Designing a minibinder against a Prunus TF-B3 domain-containing protein

The target is a TF-B3 domain-containing protein from Prunus, possibly a single domain of it.

Target sequence: MAQEDDQSKWKVKKELTTLDVVNHFVYLDMKDVEEHILRHWNKDKIIRVRTDSTKIMVKDVDTNTTHAIHFRIYDYKPEANATLEGEWGWDFVTRRGLGAGDQIGIYYEKTGESEFCFSVLKKVAPSSASSIRPLSQTN

Starting binder sequence: MRIEIRFTSPKLGLYIFRIEGNRITIEIRTDDRRYPGRLPVPDNATLEEQLAAVDRQIRRIAAVDAQ

Predicted complex (target, then binder):
């Protein structure tokens, strides 16, 4: 049942920074969030996510598991910040061994118990440790 | 009841941790910009466990500064 497997369905993409990995929360581009997430929600839901941390159900399509994390928009000047938070750090960053430079993707799909789909689109560092090559011994 | 802990990272900015009830919030300041967030802890965490969580997070931030 393979449909076209292209990158166009991952409407919200993020290349993770060191800050994103260290802090256990990640900021998403507000333009992507407005166009590809908020348009699916009614006004009451939008008000809720702009005032409080709100539970969302996310399916990791790579592992076929579903996780409860939180979503919030922080309305601070000069611009708002949309975040994934709550168990995000444990259930995605730690569980998947995510690091700086990795690219994640999210899109809205309301099916069964999940409201979103997630995938790791690019993996830059498969191991969590920065490898320093052993010095070769020369004689 | 309310505890505020500040830690400055040369690479990542000024971190302000606030423990209020069962919630730990984070505010990161760089220049004029504020970067809000939360540090997850169990709802039933004791104050000692909350302080330990902040300490662990500060150590993670400091490790980035040491790279």
């Amino acid at each position: 049942m393979a449909q076209e497997d292209d990158q166009s369905k991952w409407k919200v993409k993020k290349e993770l920074t060191t800050l994103d990995v260290v802090n256990h929360f990640v900021y998403l581009d507000m333009k992507d969030v407005e166009e590809h997430i908020l348009r699916h929600w009614n006004k009451d839901k939008i008000i809720r996510v702009r005032t409080d941390s709100t539970k969302i159900m996310v399916k990791d399509v790579d592992t076929n598991t579903t996780h409860a994390i939180h979503f919030r928009i922080y309305d601070y000047k000069p611009e708002a910040n949309a975040t994934l938070e709550g168990e995000w750090g444990w259930d995605f960053v730690t569980r998947r061994g995510l690091g700086a430079g990795d690219q994640i993707g999210i899109y809205y799909e309301k099916t069964g118990e999940s409201e979103f789909c997630f995938s790791v689109l690019k993996k830059v560092a498969p191991s969590s440790a920065s490898s320093i090559r052993p010095l070769s011994q020369t004689n | 009841m309310r505890i505020e802990i500040r830690f400055t990272s040369p690479k990542l900015g000024l971190y302000i941790f606030r423990i209020e009830g069962n919630r730990i919030t984070i505010e990161i300041r760089t220049d004029d910009r504020r970067y809000p967030g939360r540090l997850p802890v169990p709802d039933n965490a004791t104050l000692e466990e909350q302080l330990a969580a902040v300490d662990r997070q500060i150590r993670r931030i400091a490790a980035v500064d040491a790279q």

All structures and outcomes here come from computational prediction rather than measurement, and real binding may differ.

Step 1 swaps R to I at position 34, R to I at position 38 and Q to N at position 57. On the binder's fourth strand, R34 rests against target Y76 and R38 hydrogen-bonds to target S53, while Q57 in the helix bonds to the backbone of target V22. Carrying these swaps, the binder is predicted to bind worse than the starting design, which remains the incumbent (the best design so far). I34 still meets target Y76, but I38 and N57 only graze the target. The lost hydrogen bonds may contribute, though no swap is tested alone.

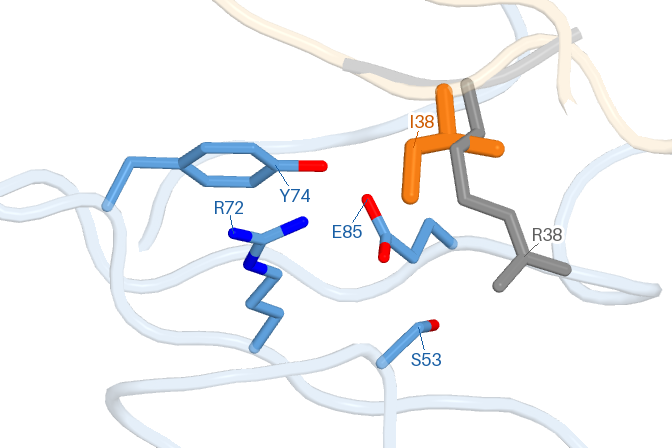
R to I at position 38, with the old side chain in gray, the new one in orange and target S53, R72, Y74 and E85 in blue. Each close-up shows one of several predicted models, with close polar atoms joined by dashes; the description keeps to bonds found in a majority of the models.

Step 2 swaps Y to K at position 15 and R to K at position 33. Binder Y15, on the second strand, lies against target N23 and hydrogen-bonds to it, and binder R33 forms a salt bridge with target E79. The predicted effect on binding is strongly negative. The binder cannot be placed reliably, so its new contacts are unknown. Since lysine preserves the charge at 33, losing the tyrosine is the likelier cause, but that is an inference.

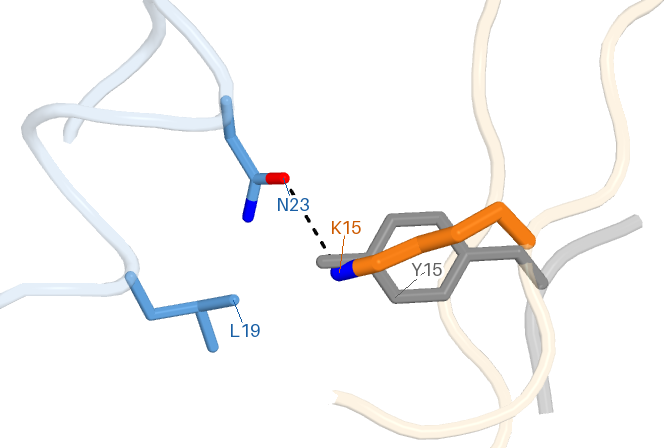
Y to K at position 15, with target L19 and N23.

Step 3 swaps T to L at position 30, a third-strand site with no lasting target contact. Placed in the incumbent, the swap shifts predicted binding favorably, and it is carried forward. L30 has no stable contact either, so the interface does not explain the gain. Leucine might improve the binder's own packing.

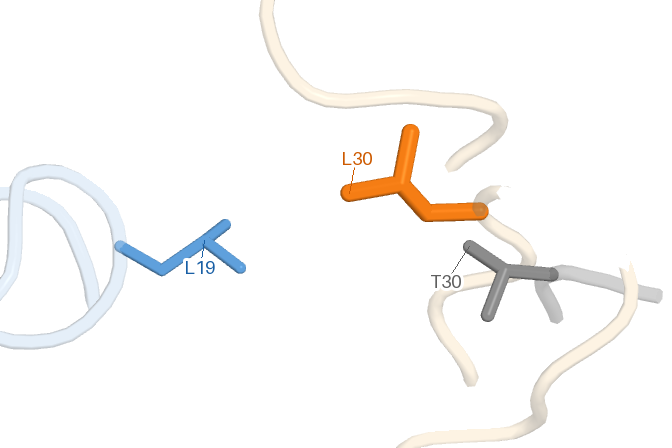
T to L at position 30, with target L19.

Step 4 swaps L to H at position 12, R to E at position 34 and G to R at position 37. The binder's loop residue L12 sits against target T18, L19 and V22. On its fourth strand, R34 currently has no steady partner and G37 brushes target F25 and Y74. Given these swaps, modelled binding drops sharply. The binder docks differently: H12 keeps only target V22, E34 stays free, and R37 lies on target L19, F25 and Y27 with a salt bridge to target D20. These new contacts apparently fail to make up for the original arrangement.

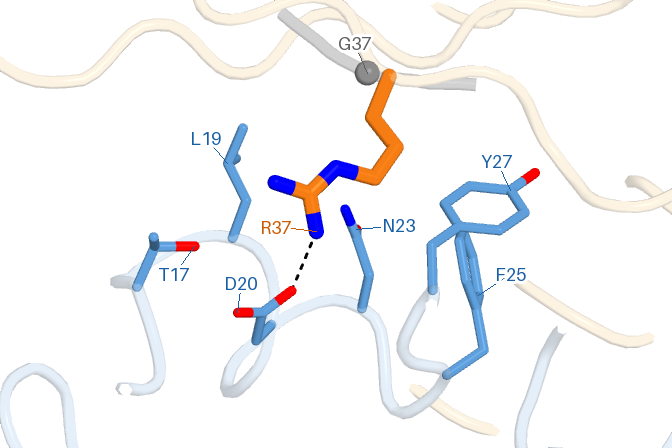
G to R at position 37, with the old binder laid onto the new pose and target T17, L19, D20, N23, F25 and Y27.

Step 5 swaps R to Y at position 6 and Q to V at position 57. Binder R6, on the first strand, makes no regular contact, and Q57 bonds to the backbone of target V22. With the binder so modified, its predicted affinity falls. Y6 finds no partner, V57 only skims target V22, and binder L39 and P40 come away from target H24. That loosening may matter, but it cannot be assigned to either swap.

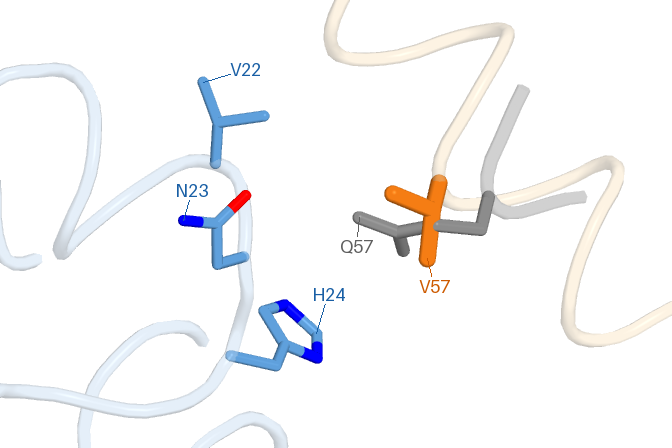
Q to V at position 57, with target V22, N23 and H24.

Step 6 swaps G to S at position 37, where the glycine lightly touches target F25 and Y74. Carrying the serine, the binder is expected to bind far worse than the incumbent. S37 presses on target F25 and hydrogen-bonds to target E85, but binder I26 loses target F25 and binder L39 loses target H24. Even a small side chain here seems to disturb the surrounding fit, at a cost greater than the new bond repays.

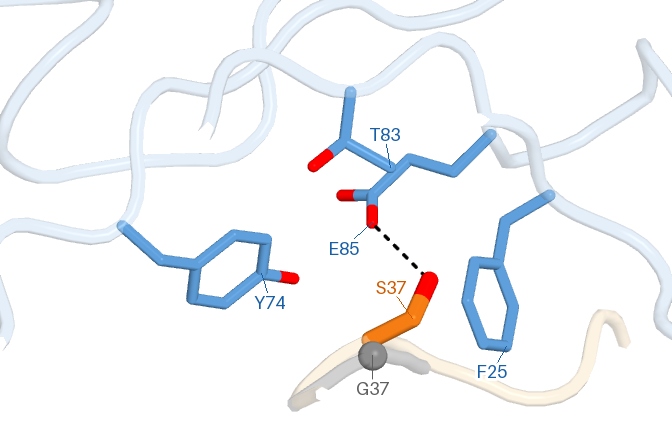
G to S at position 37, with target F25, Y74, T83 and E85.

Step 7 swaps L to V at position 30, R to A at position 33 and P to Q at position 40. Binder L30 has no steady contact, R33 pairs with target E79, and the loop residue P40 rests on target H24 and G86. In the incumbent, these swaps shift computed binding unfavorably. V30 grazes target L19, A33 cannot form the salt bridge, and Q40 keeps only target G86. The missing charge pair and the loss of proline's rigidity are both plausible causes.

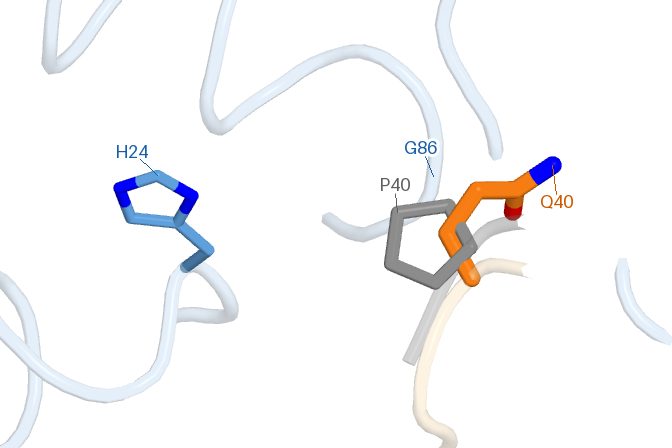
P to Q at position 40, with target H24 and G86.

Step 8 swaps L to H at position 12, Y to F at position 15 and V to M at position 64. Binder L12 covers target T18, L19 and V22, Y15 bonds to target N23, and V64 in the helix leans on target T18 and V22. With these swaps, predicted binding drops steeply. H12 loses target V22, M64 loses target T18, and F15, lacking the hydroxyl, no longer bonds to target N23. Together they probably weaken the hold on this helical part of the target.

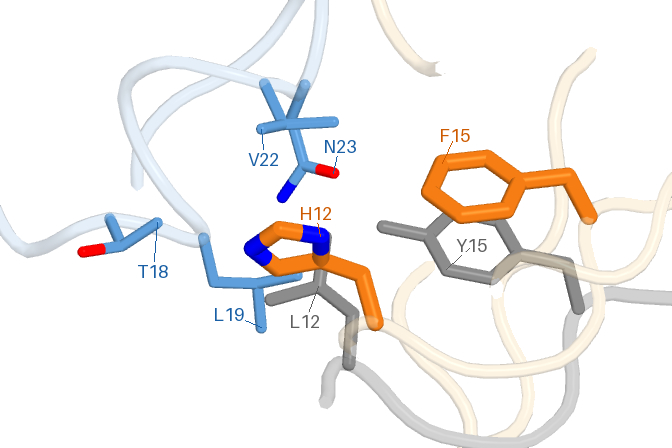
L to H at position 12 and Y to F at position 15, with target T18, L19, V22 and N23.

Step 9 swaps L to I at position 12 and R to W at position 38. Binder L12 touches target T18, L19 and V22, while R38 now forms a salt bridge with target D52, close to the like charge of target R72. Modified this way, the binder shows a large fall in computed affinity. I12 reaches only target L19, and W38 spreads over target S53, H70, E85 and G86 without the salt bridge. Leucine's shape, arginine's polar end or both may be needed.

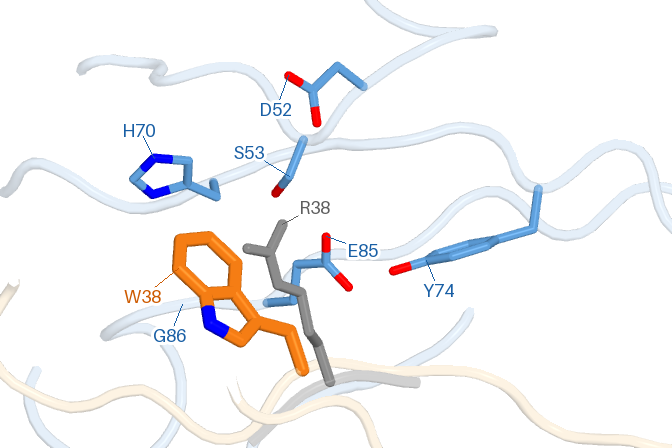
R to W at position 38, with target D52, S53, H70, Y74, E85 and G86.

Step 10 swaps I to A at position 26, I to V at position 28 and Q to V at position 57. Both isoleucines, on the binder's third strand, contact target F25, with I28 also on target L19, and Q57 bonds to the backbone of target V22. Carrying these swaps, the binder is predicted to bind better than the incumbent and replaces it. The new residues touch the target only lightly. Binder R38 leaves target D52 and R72 and hydrogen-bonds to target H70 and, through a backbone bond, E85. Less bulk near target F25 may let the fourth strand settle differently.

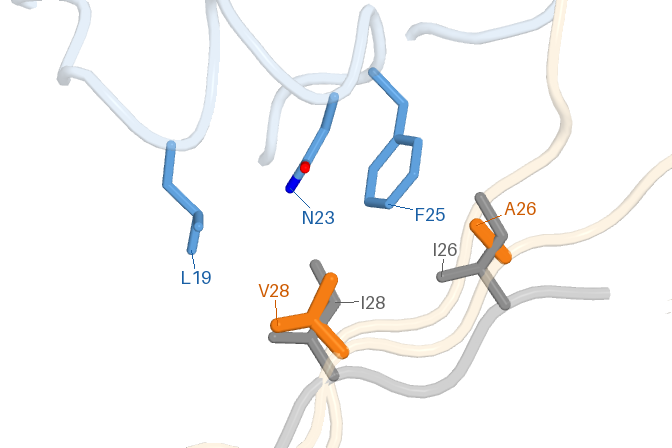
I to V at position 28 and I to A at position 26, with target L19, N23 and F25.

Step 11 swaps G to V at position 37, where the glycine skims target F25, Y74 and E85. The modelled effect on binding is negative. The pose shifts and V37 meets target N23. Although some contacts form elsewhere, binder R38 loses target H70 and binder R23 loses its salt bridge with target D52. As with serine, the likely problem is that the position has little room for a side chain.

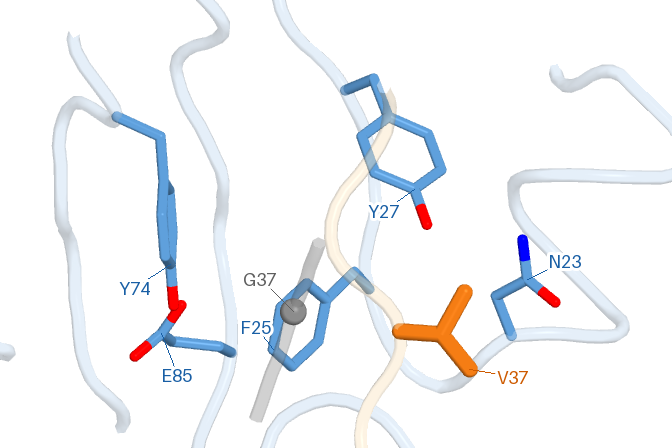
G to V at position 37, with target N23, F25, Y27, Y74 and E85.

Step 12 swaps V to F at position 41 and R to Q at position 60. The binder's loop residue V41 brushes target W90, and R60 in the helix lies along target V22 and H24, bonding to the V22 backbone. Introduced into the incumbent, the pair shifts predicted binding very unfavorably. F41 still only brushes target W90, and Q60 makes just a hydrogen bond to target H24. Glutamine may be too short to replace arginine, though the phenylalanine could share the blame.

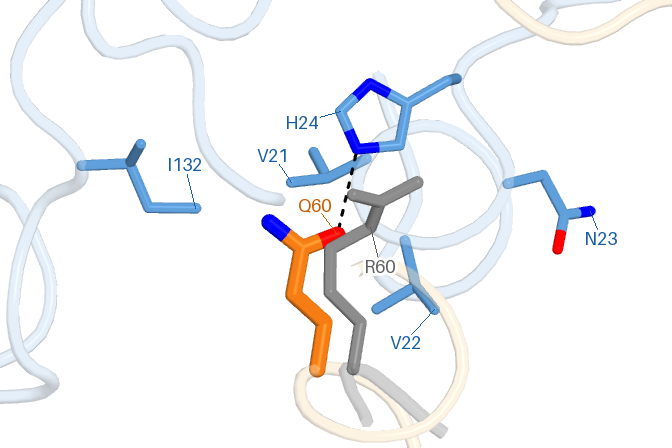
R to Q at position 60, with target V21, V22, N23, H24 and I132.

Step 13 swaps R to G at position 34, L to F at position 39 and R to Q at position 60. Binder R34 rests on target Y76, the loop residue L39 on target F25, and R60 on target V22 and H24. Given these swaps, expected binding drops greatly. No dependable pose emerges, so contacts offer no explanation. Q60 also appears in the previous step, which casts suspicion on it without isolating it.

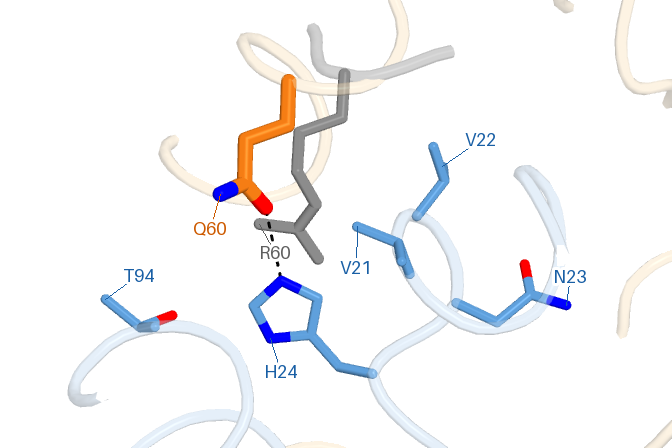
R to Q at position 60, with target V21, V22, N23, H24 and T94.

Step 14 swaps Q to K at position 50 and R to D at position 56, both in the binder's helix and without regular target contact. With these modifications, predicted affinity rises, and both are kept. Neither new residue engages the target, and binder R38 loses its hydrogen bond to target H70, so the contacts leave the gain unexplained. An indirect effect of the helix's altered charges is possible.

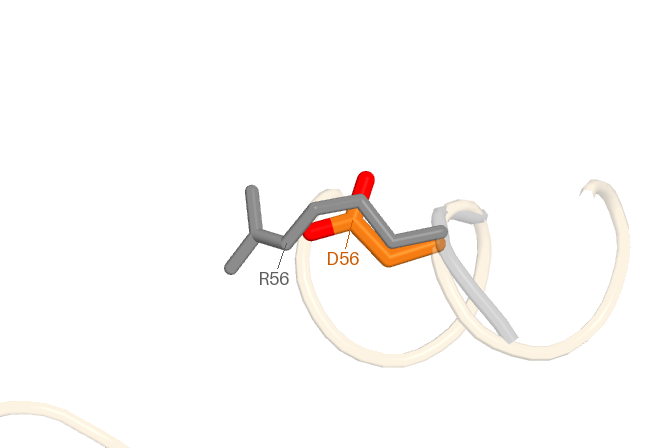
R to D at position 56, with no target residue close enough to be drawn.

Step 15 swaps N to S at position 22, a binder loop site with no stable target contact. Carrying it, the binder is predicted to bind much like the incumbent, which stays in place. S22 also finds no partner, consistent with a mild polar exchange outside the interface.

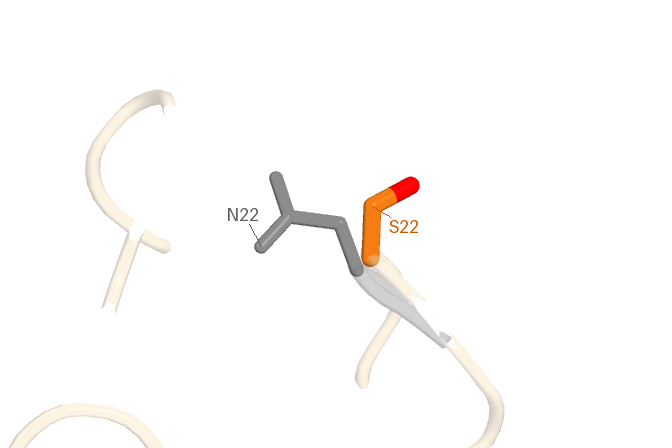
N to S at binder position 22, with no target residue near enough to be drawn.

Step 16 swaps R to Y at position 34, P to G at position 40 and R to H at position 60. Binder R34 touches target Y76, P40 sits on target G86 and W90, and R60 packs against and hydrogen-bonds to target V22 and H24. The computed effect on binding is negative. Y34 keeps target Y76, G40 trades its packing for a backbone bond with target G86, and H60 hardly reaches target V22. Binder R38 and L39 also lose packing on target H70 and F25, respectively. A more flexible loop and a shorter residue at 60 could both contribute.

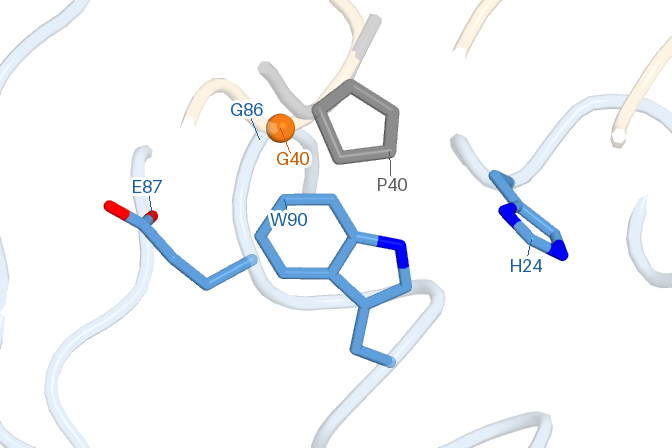
P to G at position 40, with target H24, G86, E87 and W90.

Step 17 swaps I to V at position 24, P to L at position 36 and A to R at position 62. Binder I24 (third strand) and A62 (helix) have no steady contacts, while P36 (fourth strand) lies on target Y74 and Y76 and makes a backbone hydrogen bond with target Y27. Placed in the incumbent, the swaps shift predicted binding favorably, and all are kept. V24 and R62 remain unengaged. L36 retains target Y74 and Y76 and now makes backbone bonds with target N81 and T83, and binder R38 regains its bond to target H70. Leucine has the backbone NH that proline lacks, which may help, though its share is not isolated.

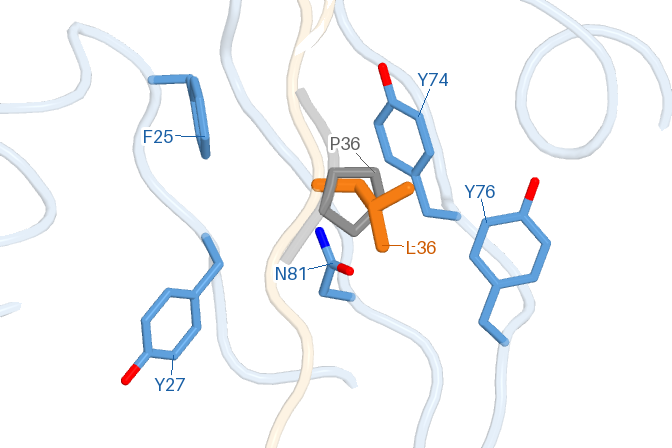
P to L at position 36, with target F25, Y27, Y74, Y76 and N81.

The best design overall combines the swaps of steps 3, 10, 14 and 17. It is predicted to bind far better than the start, with a confidently modelled interface.

Final binder sequence: MRIEIRFTSPKLGLYIFRIEGNRVTAEVRLDDRRYLGRLPVPDNATLEEKLAAVDDVIRRIRAVDAQ

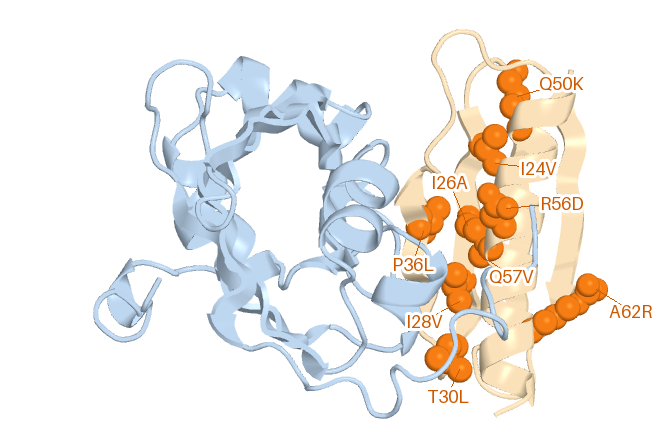
The whole final complex, with the target in pale blue, the binder in pale orange and side chains that differ from the start as orange spheres.

The predictions favor a binder whose fourth strand and following loop fit closely against the target. In the best design, binder R33 supplies a positive charge for target E79, Y35 an aromatic ring for target L19 and Y27, and L36 a nonpolar side chain for target Y74 and Y76. The long, polar R38 lies along target S53, H70 and E85. Binder L39 covers target F25, the prolines at 40 and 42 meet target W90, and R23 on the third strand pairs with target D52.

Against target T18 to H24, the predictions favor leucine at binder position 12, a hydrogen-bonding tyrosine at 15, a long arginine at 60 and valine at 64. Smaller nonpolar residues suit 26 and 28. These preferences rest on combined swaps, whereas leucine at 30, which ends up against target L19, helps on its own. The clearest thing to avoid is a side chain at binder position 37, where every replacement tried for glycine makes new contacts in a design predicted to bind worse.